A nanobody against a bacterial SPOR domain

This nanobody covers a surface made mostly of beta strands, together with neighbouring loops and part of a helix, on a SPOR domain-containing protein from Candidatus Schekmanbacteria.

Target: MKNSYYTVKVAIFTISKFADSQYESLKKKGYDVYIETVGGFGRKKSYTVGVGEFKSKVEAEKIAETIRTMERLKAEVIDIRF

Starting nanobody: QVQLQESGGGLVQPGGSLRLSCAASGRTFSYYIMSWFRQAPGKEREFVATAGALGTVTFYADSVQGRFTVSRDNAKNTVYLQMNSLKPEDTAVYYCAIRRSIESPSEYAYWGQGTQVTVSS

This is the structural model for those sequences.
């Protein structure tokens, strides 16, 4: 299976207000930030804050390093497969 | 609680078009990554298309590349599949699915009930 892209995971929250706060902070600074809701259907929701969609891991790592240094946040490049 | 709502299936002649929708409930800033799959009689369920959460990357199975277009409306938490130039071999039940988690490769936690697409001459 070769259908994949890269994103930068910044955080996972179980409380939506925390995800919203981080989203707004990063968005104001110009990052292509999103929140993915996972769970529901009778299961506990979690909220992943991610930045960017990249076909290149190198480009994703550049953004991750920027977030680590400029925002002082943890940032991990992950491979989204589908 | 999350609920999936699929719509848009039907009967169409070869060369025709249909647009499928898959909607999930969610917050204004929260949405689900939804992917399209299909299953024809006697065949395994196969991947059709997806768009990334921002809509800036898209992926298609080779069999539908150039004929199908996936898009999303983040405000409605809805993904669309525009199907053009339909062929009899596109006949299948089309499913939307939500990933188990962003870190779970190829795992889908929730599936819609499916919508039938029939392409018949």
């Amino acid at each position: 299976m070769k259908n994949s892209y890269y994103t930068v995971k910044v955080a996972i929250f179980t409380i939506s207000k925390f995800a919203d706060s981080q989203y707004e902070s990063l968005k104001k600074k110009g990052y292509d930030v999103y929140i993915e809701t996972v769970g529901g259907f009778g299961r506990k929701k979690s909220y992943t804050v991610g930045v960017g969609e990249f076909k290149s891991k190198v480009e994703a790592e550049k953004i991750a390093e920027t977030i680590r240094t400029m925002e002082r946040l943890k940032a991990e490049v992950i491979d989204i497969r589908f | 609680q999350v609920q999936l709502q699929e719509s848009g299936g039907g009967l169409v002649q070869p060369g025709g078009s249909l647009r499928l929708s898959c909607a999930a409930s969610g917050r204004t800033f929260s949405y689900y990554i939804m992917s399209w799959f299909r299953q024809a009689p006697g065949k395994e369920r196969e991947f059709v298309a997806t768009a990334g959460a921002l809509g800036t990357v898209t992926f298609y199975a080779d069999s539908v590349q150039g004929r199908f277009t996936v898009s999303r409306d983040n405000a409605k938490n809805t993904v669309y599949l525009q199907m053009n130039s339909l062929k009899p071999e596109d006949t299948a039940v089309y499913y939307c699915a939500i990933r188990r988690s962003i870190e779970s490769p190829s795992e889908y936690a929730y599936w819609g009930q499916g919508t039938q697409v029939t392409v018949s001459s």

Nothing here is measured: every structure and every effect on binding comes from a model. Each candidate is built on the best design so far, the parent, and compared with it. Mutations are always in the binder, and numbering is sequential along each chain, not an antibody scheme.

If A53→V, G55→N, R100→L and I102→F go into the nanobody, the target is predicted to find it a tighter partner. In CDR3, R100 sits near the target's like-charged R43, whereas leucine packs on target F41 and hydrogen-bonds backbone to backbone with G39. Relieving that repulsion may help, though the mutations are not separated. F102 trades target E36, T48, I78 and I80 for I12 and V38. In CDR2, V53 keeps alanine's contacts and N55 loses a hydrogen bond. This candidate becomes the parent.

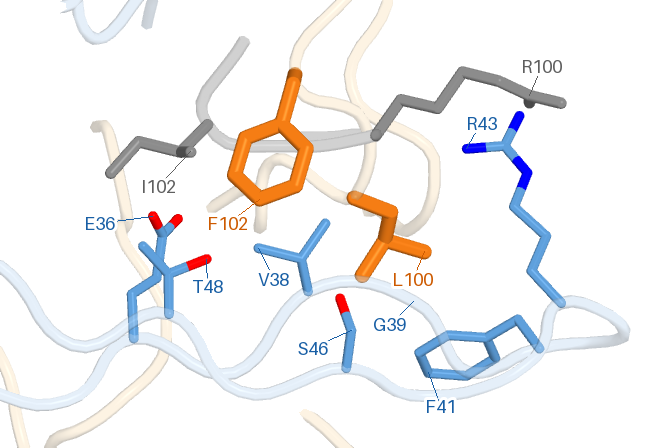
I102→F and R100→L near target E36, V38, G39, F41 and R43, with old side chains gray, new ones orange and target residues blue. Each close-up shows one of several predicted models, with close polar atoms joined by dashes; the discussion ignores those that don't recur across predictions.

Together, V53→P, L54→F, V57→A and S101→L leave the modelled hold on the target far looser. The binder shifts, and positions 53 and 54 lose their backbone hydrogen bonds to target E53. Alanine gives up valine's packing on target Y5, E53 and K55. L101 reaches target Y34 and I80, apparently too little to offset the loosened CDR2.

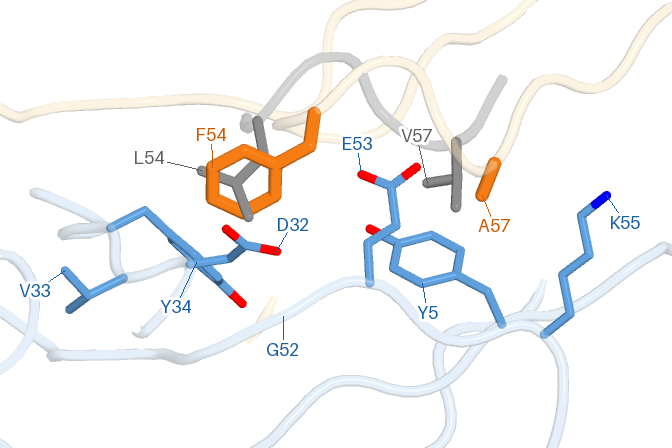
L54→F and V57→A near target Y5, Y34, E53 and K55.

The set T50→S, G52→P, T56→S and R99→Y makes the binder bind worse in the prediction. R99 forms a salt bridge with target E36 and a hydrogen bond to the backbone of R81; tyrosine does neither, resting on target F82. S56 keeps only part of threonine's bonding to target E53. These polar losses may outweigh P52's new packing.

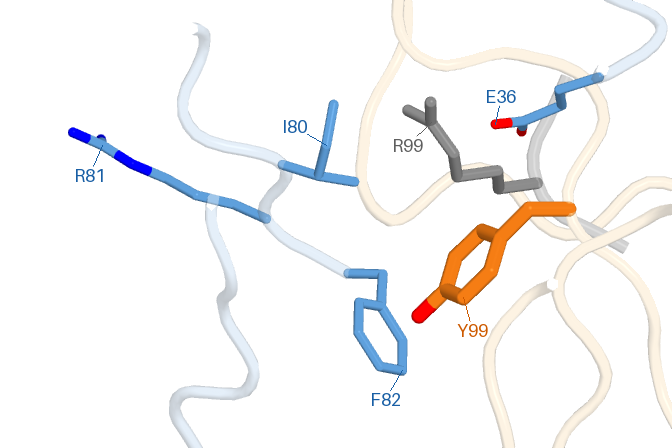
R99→Y near target E36, I80, R81 and F82.

There is reason to expect much weaker binding with L54→Q, T56→V, F102→M and Y110→I. Leucine lies across target D32, Y34, G52 and E53, but glutamine touches only Y34. Both positions 54 and 56 stop hydrogen-bonding to target E53, a plausible cost even though M102 finds a broad patch around target E36.

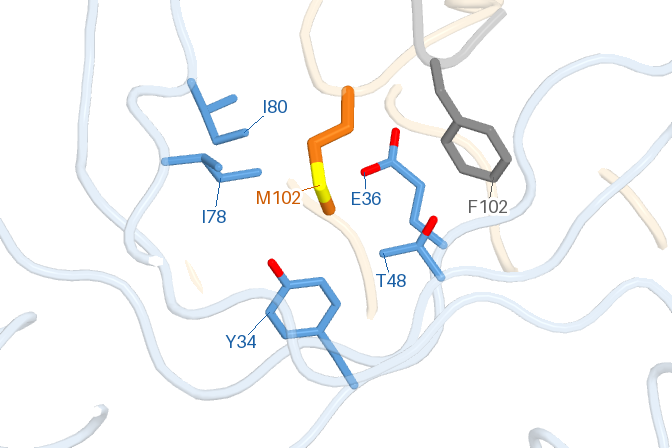
F102→M near target Y34, E36, T48, I78 and I80, with the old binder laid onto the new pose.

The screen predicts that V57→M, P105→S, Y108→H and Y110→F greatly weaken binding. Methionine loses valine's contact with target Y5, and the binder's nearby T58 and F59 let go of target K55, suggesting that a longer side chain fits poorly here. In CDR3, serine all but loses proline's packing on target R81.

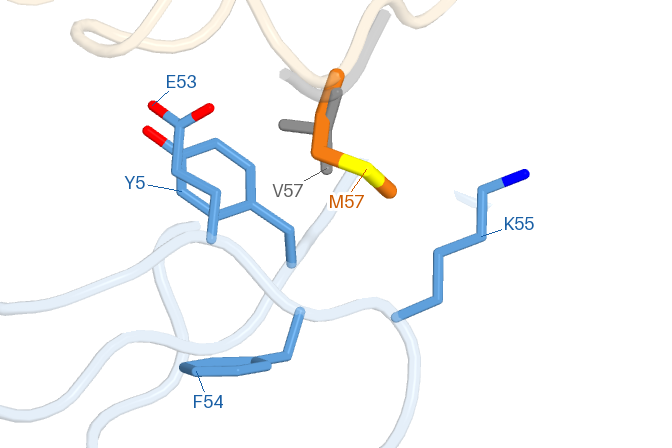
V57→M near target Y5, E53 and K55.

With F29→S and I33→P in CDR1, the target is expected to find a far looser partner. Neither residue at 29 makes steady contact. Isoleucine at 33 packs on target E36 and I80, while proline holds nothing, and the binder's Y31 loses a backbone bond to target T37. Proline's constrained backbone may distort the loop.

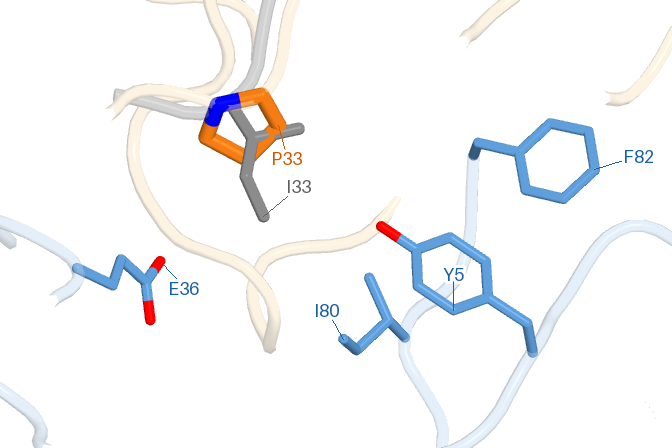
I33→P near target Y5, E36, I80 and F82.

R27→Y, I33→L, R99→K and P105→V leave the computed hold about as it was. Tyrosine replaces a like-charge encounter with target K45 with packing and a hydrogen bond. Lysine keeps the bond to target R81 but loses the E36 salt bridge, and L33 moves onto target F82. Gains and losses may cancel, and the parent stays.

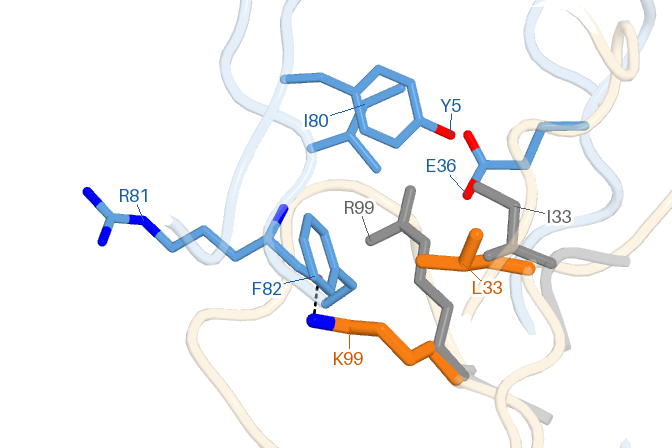
I33→L and R99→K near target E36, I80, R81 and F82.

The pair L100→E and F102→L makes predicted binding worse. Glutamate abandons target G39 and F41 and ends up grazing the target's E36, an unpromising neighbour for another acid. L102 leaves target I12 and V38 for Y34, E36 and I80, while CDR1 loses contacts with target T37.

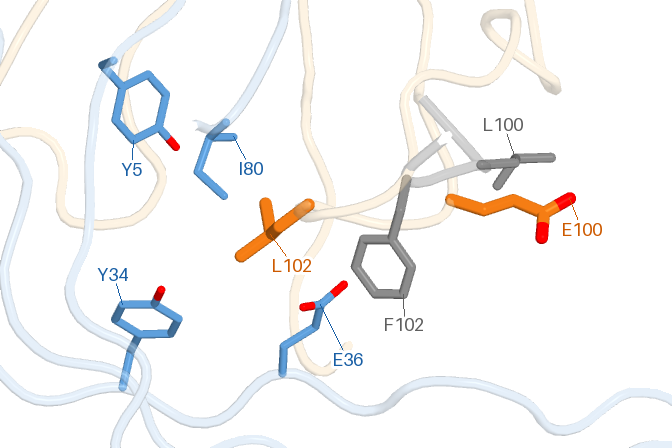
F102→L and L100→E near target Y34, E36 and I80, with the old binder laid onto the new pose.

We can expect F29→S with L54→F to make binding stronger. The pose shifts, and S29, where phenylalanine had no steady partner, packs on target Y23 and pairs its backbone with I35. The larger ring at 54 keeps leucine's contacts and adds target V33. Both mutations appeared in losing candidates, so their companions evidently matter. This is the new parent.

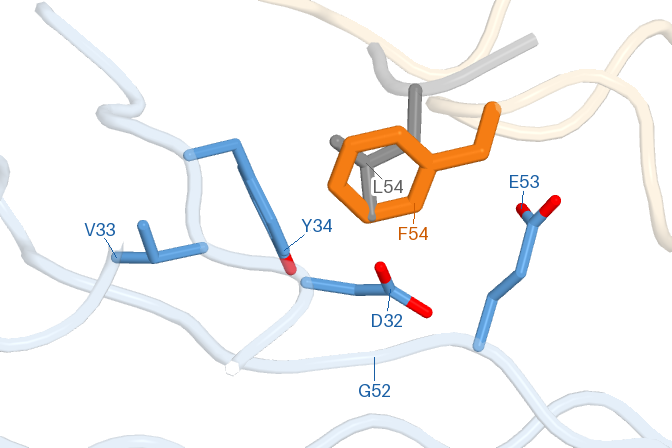
L54→F against target D32, V33, Y34, G52 and E53.

In the screen, Y32→N, S35→Q, F54→Y and L100→K are predicted to weaken binding sharply. Leucine in this parent packs on target E36 and V38, which lysine scarcely reaches, and N32 loses tyrosine's packing on target E36. Y54 gains a hydrogen bond to target V33 but loses G52. The binder's S29 also lets go, so the damage appears widespread.

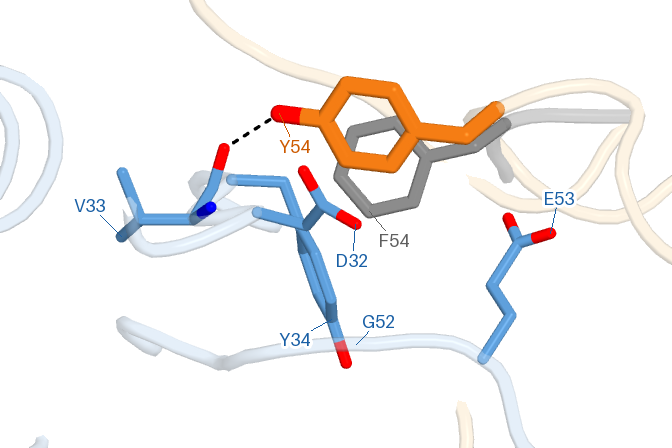
F54→Y near target D32, V33, Y34, G52 and E53.

Given S30→H and V57→L, the target should find a much looser partner, by the model's account. The local contacts do not explain it: histidine keeps serine's hydrogen bond to target T37 and adds packing, and leucine keeps all of valine's partners. The cost may be indirect, since the binder's Y32 and I33 lose contacts.

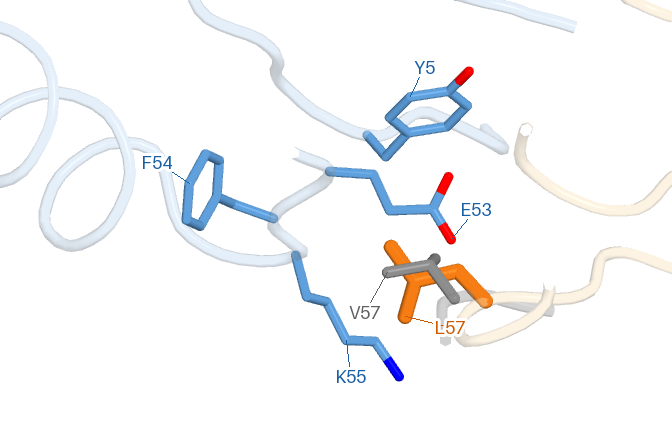
V57→L near the target's Y5, E53, F54 and K55.

N55→G and S101→I leave the predicted hold tighter. Glycine, the original residue, keeps the backbone bond to target E53. Isoleucine gives up serine's side-chain bond to target E36, retains the backbone one, and packs on target T7, Y34 and I80. Covering that largely nonpolar patch is a likely benefit, though glycine may contribute. Both mutations carry forward.

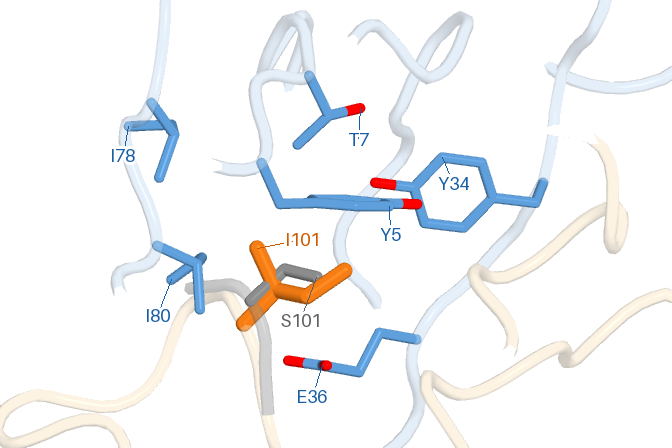
S101→I near target T7, Y34, E36 and I80.

S30→I with F102→L makes the modelled binding worse. Isoleucine has no hydroxyl to bond with target T37, and the binder's S29 and Y31 lose their backbone pairing with target I35. F102 in this parent spans target T7, K9, Y34, E36, T48 and I78; the smaller leucine misses T7 and I78.

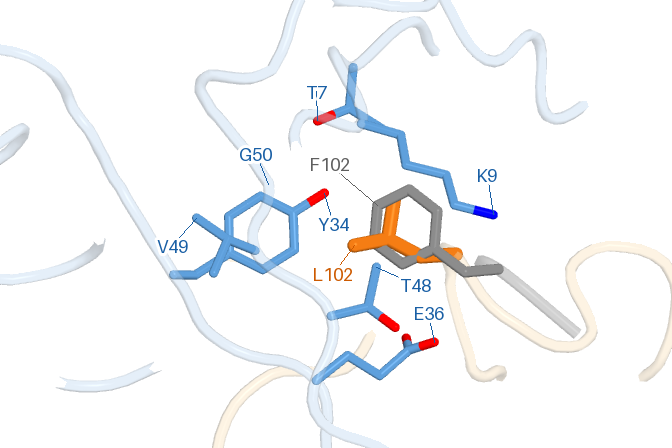
F102→L near target T7, K9, Y34, E36 and T48.

Expect far weaker binding from G52→L, V53→I, F54→Y and L100→D. Aspartate replaces leucine's packing with a negative charge beside target E36, probably a repulsive one. L52 and I53 add packing, but position 53 loses its backbone bond to target Y5, and Y54 loses its own to target E53.

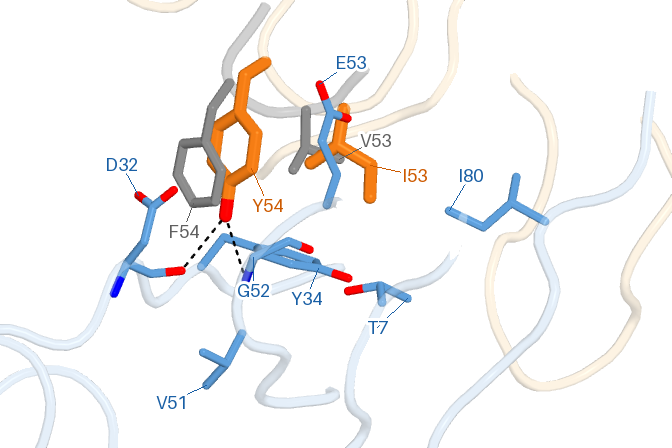
F54→Y and V53→I near target T7, D32, Y34, G52 and E53.

The screen predicts a large loss of binding for F54→N and L100→D. Asparagine hydrogen-bonds to target D32 but surrenders all the ring's packing, and aspartate again faces target E36. Both swaps put small polar groups where hydrophobic ones lay, which plausibly explains the loss.

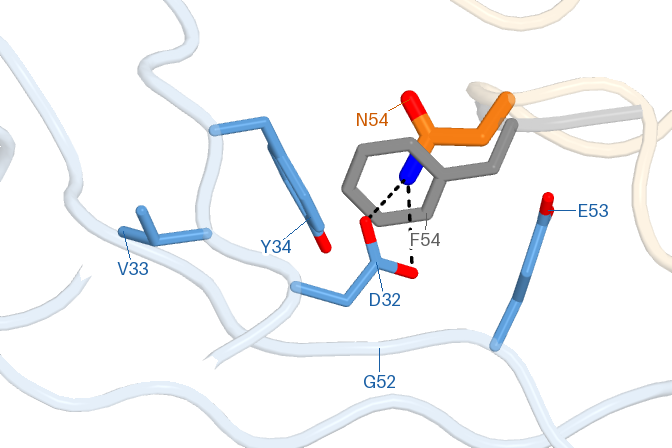
F54→N near target D32, V33, Y34, G52 and E53.

If S29→E, I33→P, V53→P and R99→K are introduced, the target is predicted to find a far looser partner. Glutamate approaches the acidic target D20 and loses the backbone pairing with I35. P33 loses target Y5, and P53, which has no amide hydrogen, drops valine's backbone bonds to target Y5 and E53. K99 keeps its bond to target R81 and seems a less likely culprit.

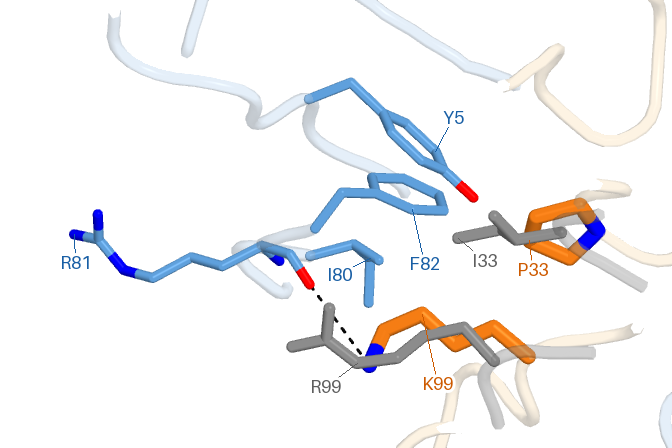
R99→K and I33→P near target Y5, I80, R81 and F82.

Y32→S, I33→H, G52→E and T56→P leave the computed hold far looser. The model cannot place this candidate reliably, so its contacts are unknown. In the parent, Y32 holds target E36 and T37, I33 packs on target Y5 and F82, and T56 bonds to target E53, so the mutations put several anchors at risk together.

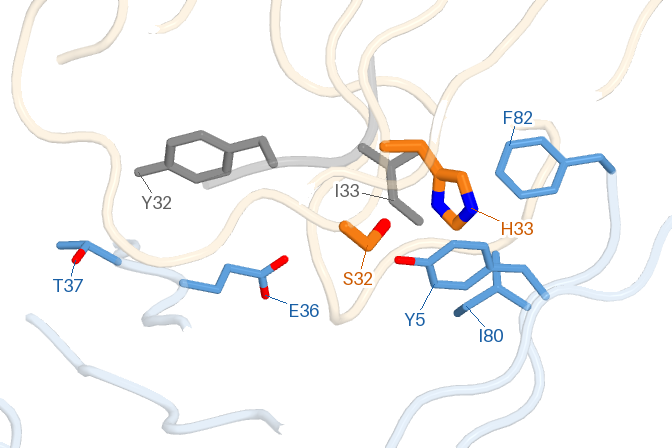
I33→H and Y32→S near target Y5, E36, T37 and F82, with the candidate laid onto the parent's pose.

The best design is the parent made by N55→G and S101→I. It differs from the start by F29→S, A53→V, L54→F, R100→L, S101→I and I102→F, and is predicted to bind far better, with a confidently modelled interface.

Final nanobody: QVQLQESGGGLVQPGGSLRLSCAASGRTSSYYIMSWFRQAPGKEREFVATAGVFGTVTFYADSVQGRFTVSRDNAKNTVYLQMNSLKPEDTAVYYCAIRLIFESPSEYAYWGQGTQVTVSS

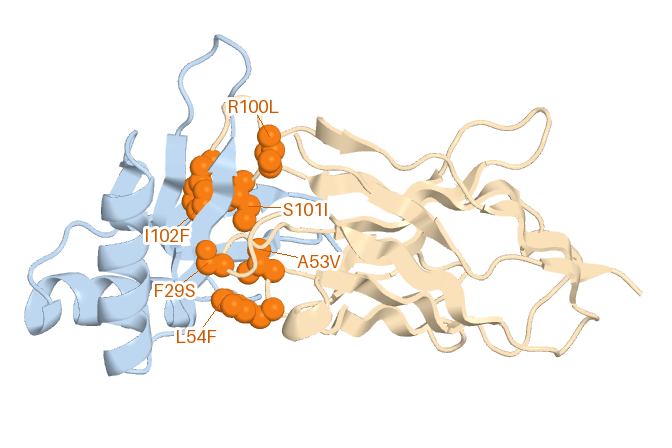
The final complex, with the target pale blue, the binder pale orange and side chains that differ from the start as orange spheres.

The predictions favor a binder that combines backbone hydrogen bonds with hydrophobic cover. In CDR1, that means serines at 29 and 30 and tyrosines at 31 and 32 along target I35 to T37, with an aliphatic residue at 33. In CDR2, positions 53 to 57 bond to target E53, with phenylalanine at 54 lying over target D32 to Y34 and compact valine at 57. In CDR3, arginine or perhaps lysine at 99 reaches the backbone of target R81, and leucine, isoleucine and phenylalanine at 100 to 102 cover the area around target Y34, E36, V38 and I80.

They disfavor charge at binder position 100, polar residues at 54, proline at 33 or 53, and replacing S30 or V57. Since every mutation came with others, these are patterns across candidates and not isolated effects.